The target was AdhR, an HTH-type transcriptional regulator from Rhodobacterales, with the sequence: MKIAEAAAESDLSADTIRFYEREGLVGPIARSPDGHRAFSAKDLRWLRLFERLRSTGMPLNEMRRYAELARSGDATLALRKAMLVRHQHRLEHQQSRINACRTLIEEKIVLYTQQEEQSQKEQLP

The starting design was a minibinder of 82 residues: SDEELERLFELQDAAARAYQDFQWWEGTPREARARRALERALRRLAEGLGDDAEGTIERFFEGDEYQQVDIIADLLAEILSR

Modelled complex:
């Protein structure tokens, strides 16, 4: 699979994928005989994971550390799990803030609806 | 006042984006630049709201990542209360 297909499959730009390889988050990516990157299924699983982690607020240095630990194999499973549990808590906090915002917006909509109804009553003959 | 509200939302969006950049670069050589951009965005937003800008910035960077998210969300809630 070439880089354009990998970008489509992972929801990343090709430039971001190249950056991820340079930073050691994925790869090294194999090259085809014509010199282009050839992405494996394993490479795509890593790209998808890192897209999700980045888009939900995991810092680059944490992602680098996670990738480094993964390359060390099963001896680091507990450390990698702890990093993901920490990210899970980050996600739970984000969701709580989104829910609070939804509540404020709903209250505002109710108020505007009441104001529209009152204005219509005052304008009717 | 609709123009002022639109400006406040633009400032909040800029602060949220600057915060995402700061989170991304934290612990790297790019952190200092990302932090300064975030400080500027927070200052403009807090000033637009009539808040203590330097106090807001100080509380933000004294806090952990959860408190930082809370401050960003609270500034948005302040706009929405208008």

The site had two parts. In one, W24 and W25 from the binder's first helix lay against a patch formed by target F19, R54, P59, L60 and M63, while G27, in the following binder loop, hydrogen-bonded to target N61. In the other, the binder's fourth helix ran along a helical stretch of the target from H89 to K108, with binder E65 forming a salt bridge to R90, and D70 and D74 to R97. All structures and effects on binding described here were computed, and none was measured. Each variant was made from, and compared with, the best design up to that point, termed the baseline.

The replacement E26S, in the loop after the binder's first helix, was predicted to leave binding essentially unchanged. Glutamate only grazed target N61, and serine did the same. Binder Y66 lost its contact with target H89 without apparent cost, and E26 was retained.

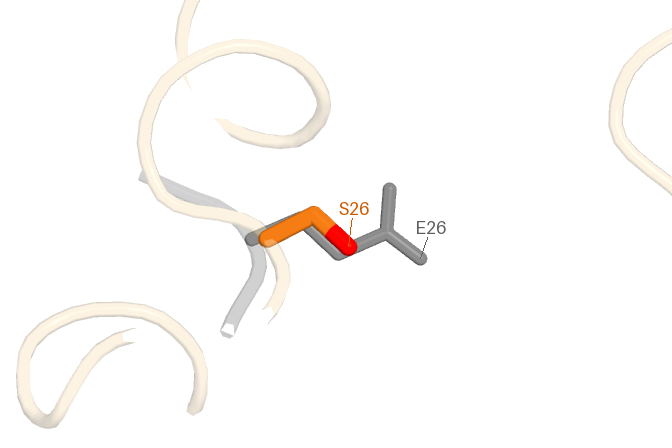
E26S, with no target residue near enough to be drawn; close-ups show the old side chain in gray, the new one in orange and any target residues in blue. In every panel, a dashed line is a polar contact in that particular model; the text counts only contacts that most of the models share.

E65Y, in the fourth helix, was favored by the calculation. The salt bridge to target R90 gave way to a tyrosine that rested against that arginine and hydrogen-bonded to target Q94. An aromatic ring can cover the side of an arginine while its hydroxyl reaches a polar partner, which may have been worth more than an exposed ion pair. Elsewhere, binder L80 gained contact with target I105, while Y66 lost its contact with H89 and its backbone hydrogen bond to H93. This variant became the baseline.

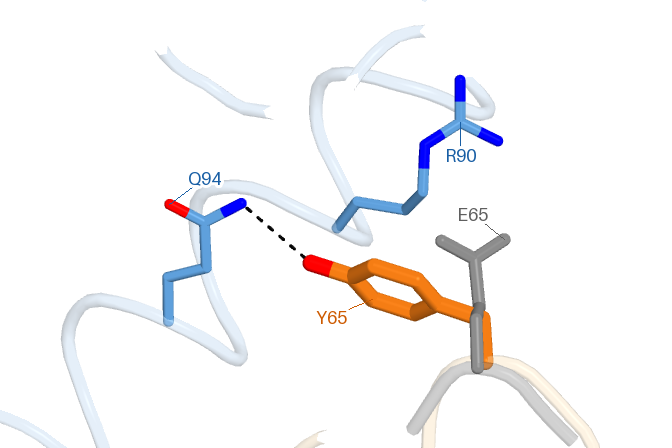
E65Y beside target R90 and Q94.

At the next position, Y66S was predicted to bind far worse. The tyrosine had lain against target H93, and with serine the complex could no longer be modelled reliably. Serine is probably too small to replace the broad surface that a ring offers a histidine, so Y66 stayed.

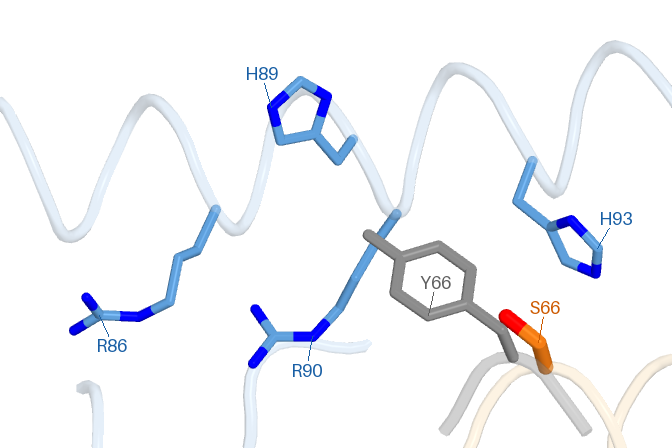
Y66S with target R86, H89, R90 and H93.

A73R, further along the same helix, was strongly disfavored by the calculation. Both alanine and arginine touched target R97, so the contacts alone did not explain the decline. One possibility is that a positive charge was poorly tolerated beside R97, the salt-bridge partner of binder D70 and D74. The replacement was dropped.

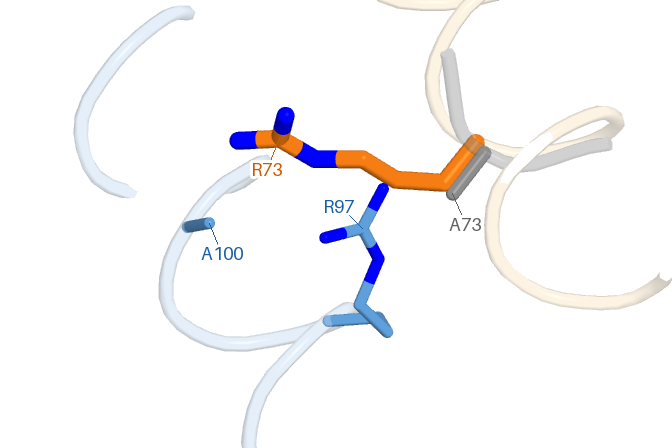
A73R near target R97 and A100.

In the first helix, W25Y was predicted to weaken binding. Tryptophan had reached target F19 and L60, whereas tyrosine kept no consistent contact with the target. The larger indole ring seemed better able to span these nonpolar side chains, and it was kept.

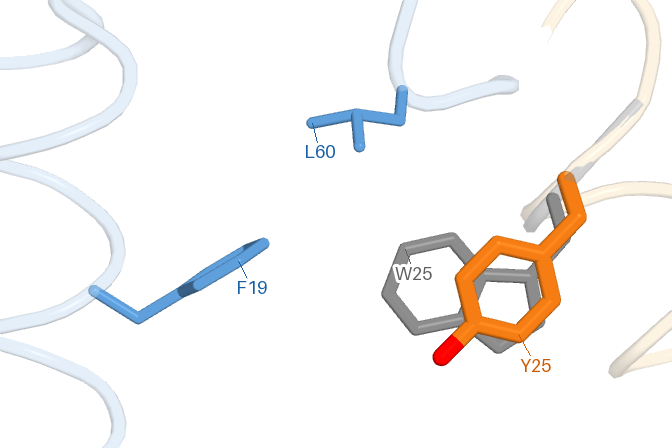
W25Y with target F19 and L60.

The calculation was indifferent to the loop replacement G27S. The hydrogen bond to target N61 came from the binder's backbone, and it survived the addition of a small side chain. Binder W25 lost contact with target F19, which suggested that this contact alone did not account for the value of that tryptophan. Glycine remained in the baseline.

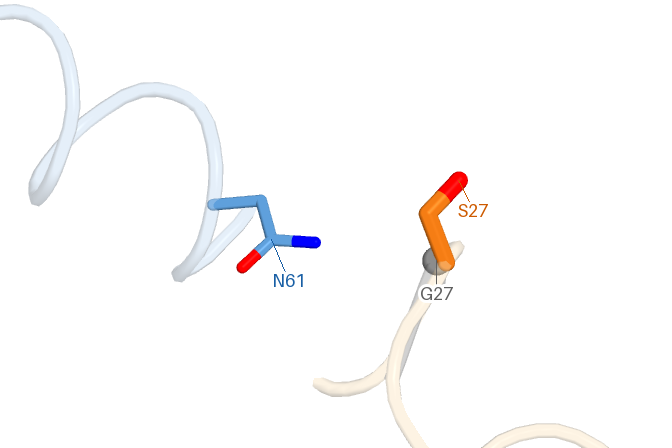
G27S next to target N61.

A77V, in the fourth helix, made no appreciable difference to predicted binding. Valine settled against target L104, which alanine had only brushed. The added nonpolar contact was evidently not enough to improve the design, and it was not carried forward.

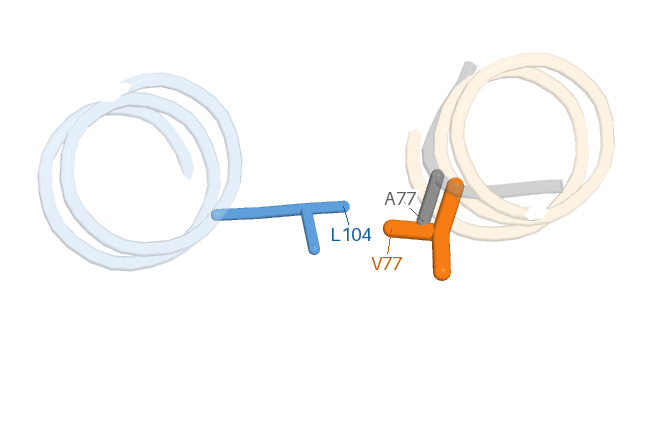
A77V facing target L104.

With E26D, predicted binding again stayed about level. The shorter acid skimmed target P59 as well as N61 but engaged neither closely, as might be expected at the rim of an interface. The baseline was unchanged.

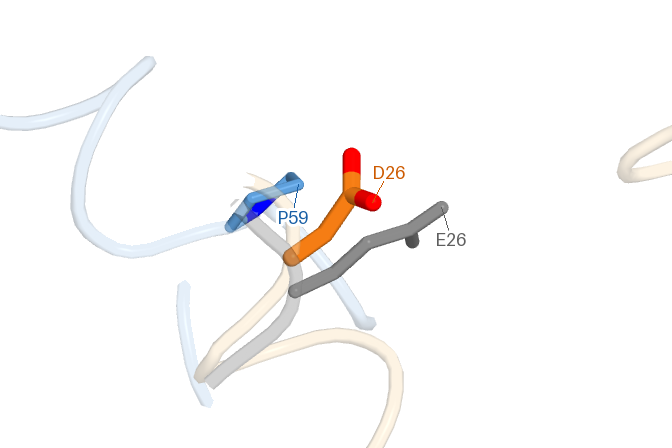
E26D near target P59.

W24L, in the first helix, was predicted to weaken binding severely. In the baseline, the tryptophan nestled among target Y20, R54, P59, L60 and M63, and its backbone hydrogen-bonded to that of L60. The leucine variant yielded no dependable binding arrangement. Hydrophobic character was thus apparently insufficient without the size and flat shape of the indole, and W24 was retained.

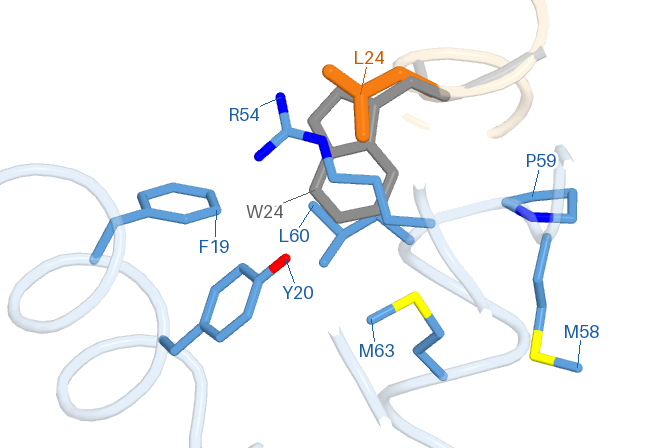
W24L, laid onto the earlier design's pose, among target F19, Y20, R54, M58, P59, L60 and M63.

L76V, in the fourth helix, was neutral in the calculation. Leucine and valine both made only glancing contact with target C101, so a shorter nonpolar side chain appeared adequate here. With nothing gained, leucine stayed.

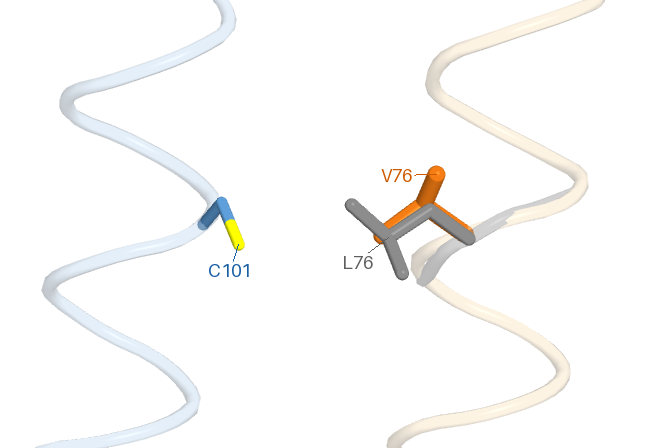
L76V opposite target C101.

Near the end of the first helix, Q23D was predicted to bind much worse, and was discarded. Aspartate, like glutamine, lay just within reach of target G57 and P59, so no lost contact accounted for the result. A negative charge may have been unwelcome beside the backbone carbonyls of this target loop.

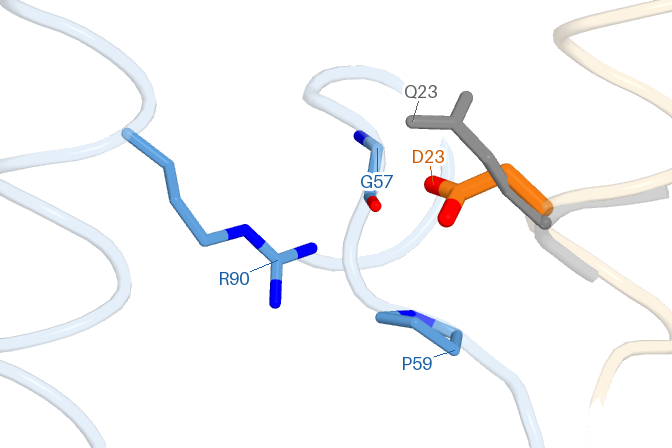
Q23D with target G57, P59 and R90.

Q23R, at the same position, was predicted to strengthen binding. Where glutamine had skirted the target loop, arginine lay against P59, presumably because its long side chain could extend over the proline ring. The gain came despite the nearby positive charge of target R90, and R23 entered the baseline.

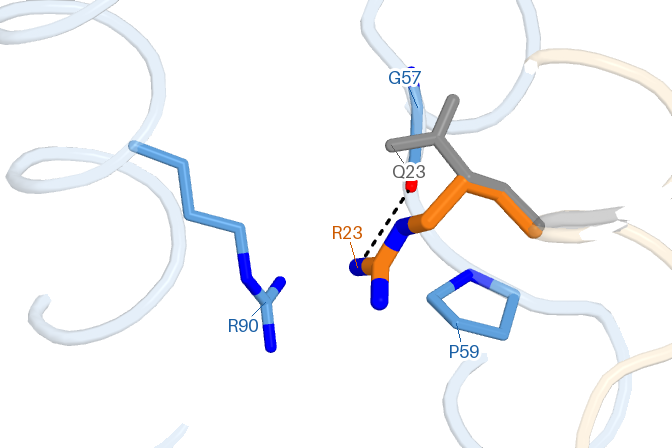
Q23R with target G57, P59 and R90.

The replacement L76G was heavily disfavored by the calculation and was not adopted. The slight contact with target C101 disappeared, and binder L80 no longer met target I105. Since valine had been tolerated, the cost may have come from removing the side chain altogether, or from glycine's tendency to loosen a helix.

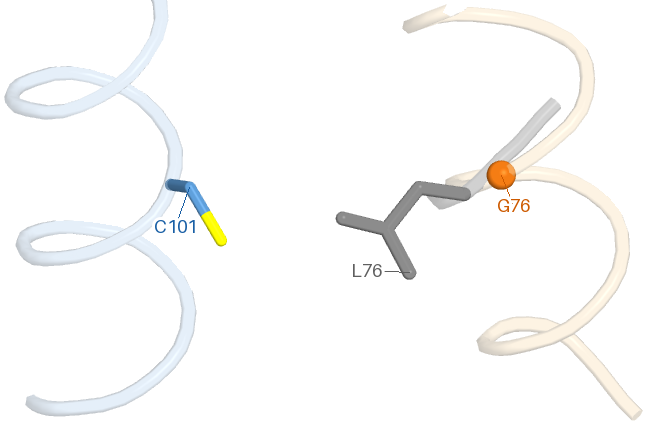
L76G opposite target C101.

R23E was predicted to bind far worse than the arginine baseline, which therefore stood. Close contact with target P59 was reduced to a light touch on G57 and P59. Although glutamate removed the like-charge pairing with target R90, it formed no salt bridge in return. Both acids had now fared poorly here, suggesting that the target loop mattered more to this position than the charge of R90 did.

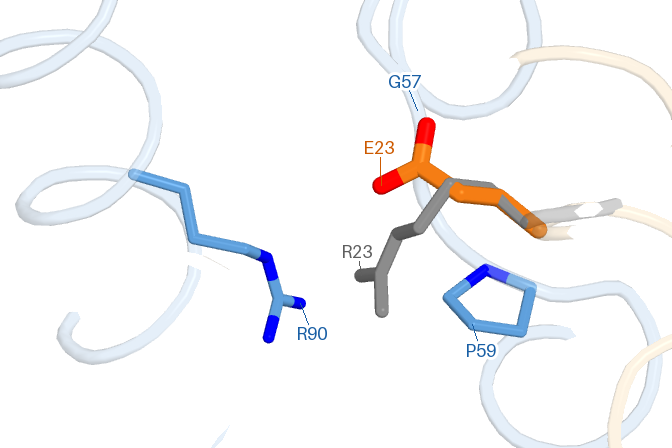
R23E with target G57, P59 and R90.

E26A left predicted binding much as it was, and glutamate was kept. Alanine preserved the same marginal contact with target N61. Together with the serine and aspartate variants, this indicated that neither charge nor length counted for much at this loop position.

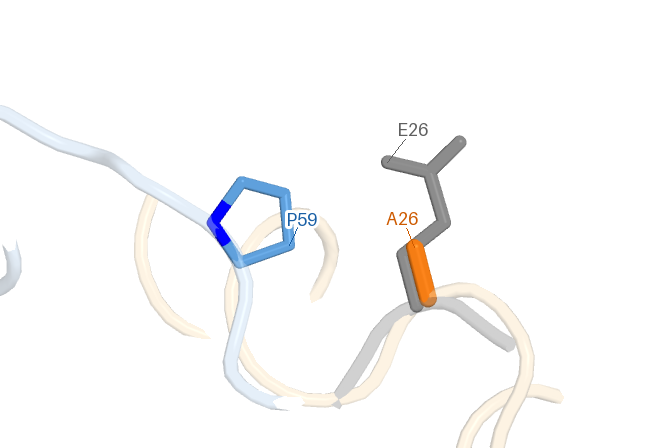
E26A near target P59.

For W24A, the calculation predicted a drastic weakening of binding, so the baseline held. A methyl group could hardly replace the tryptophan's contacts with target R54, P59, L60 and M63, and the variant could not be placed on the target with confidence. As with leucine, the likely cause was the loss of a large anchoring ring.

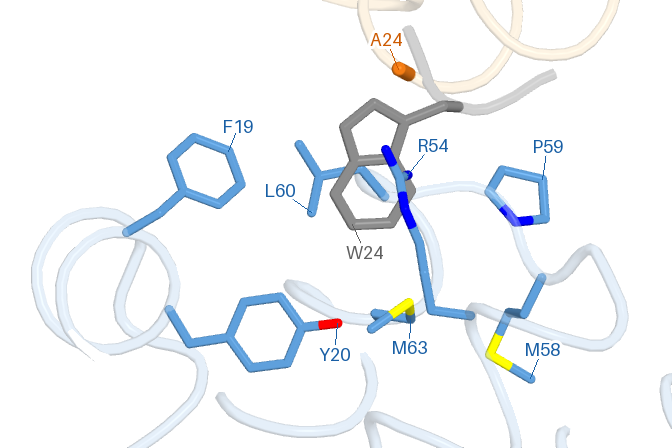
W24A among target F19, Y20, R54, M58, P59, L60 and M63.

A73F was predicted to bind better and became the baseline. Alanine had touched only target R97, whereas phenylalanine also reached I98 and C101. Around it, binder L76 and L80 both closed onto C101, and D70 gained a backbone hydrogen bond to R97. The position evidently had room for bulk, so the earlier result with arginine more likely reflected charge or shape than size.

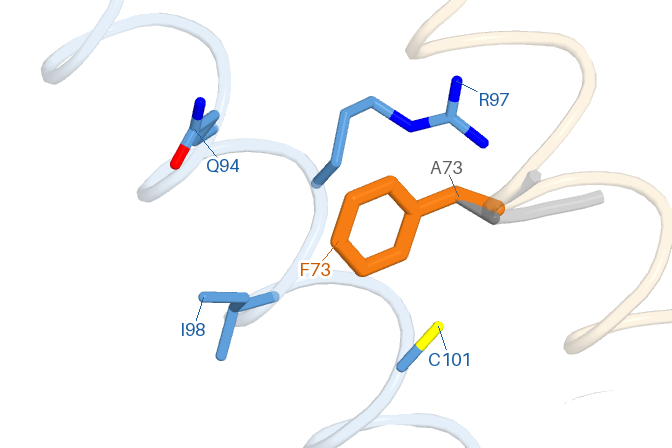
A73F with target Q94, R97, I98 and C101.

The best design overall combined Q23R, E65Y and A73F, and was predicted to bind far better than the starting design, with a confidently modelled interface. In this model, binder R23 also hydrogen-bonded to the backbone of target G57. Its sequence was: SDEELERLFELQDAAARAYQDFRWWEGTPREARARRALERALRRLAEGLGDDAEGTIERFFEGDYYQQVDIIFDLLAEILSR

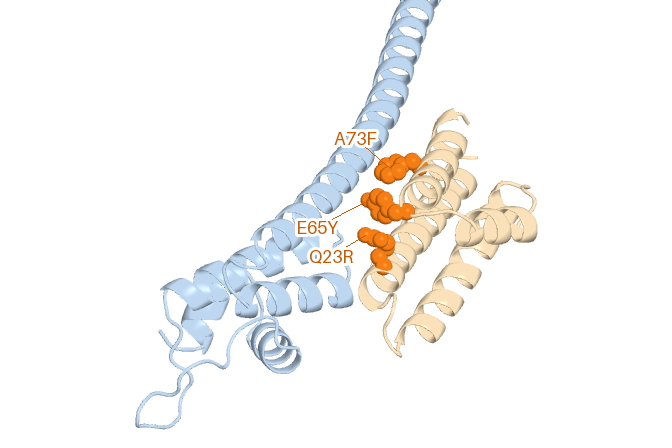
The whole final complex, with the target in pale blue, the binder in pale orange and the side chains that differ from the start as orange spheres.

Taken together, the predictions favored large aromatic side chains on both parts of the site. Against the target's P59 and L60 patch, they favored tryptophan at binder position 24 above all, tryptophan at 25, and arginine at 23 to reach the G57 and P59 loop. Along the target helix, they favored tyrosine at 65 against R90 and Q94, tyrosine at 66 against H93, and phenylalanine at 73 against R97, I98 and C101, with leucine or valine at 76. The salt bridges from binder D70 and D74 to target R97 persisted, although their importance was not tested. Binder positions 26, 27 and 77 tolerated the small replacements tried, without benefit. The changes to avoid, on these predictions, were smaller side chains at 24, 25 or 66, an acid at 23, arginine at 73 and glycine at 76.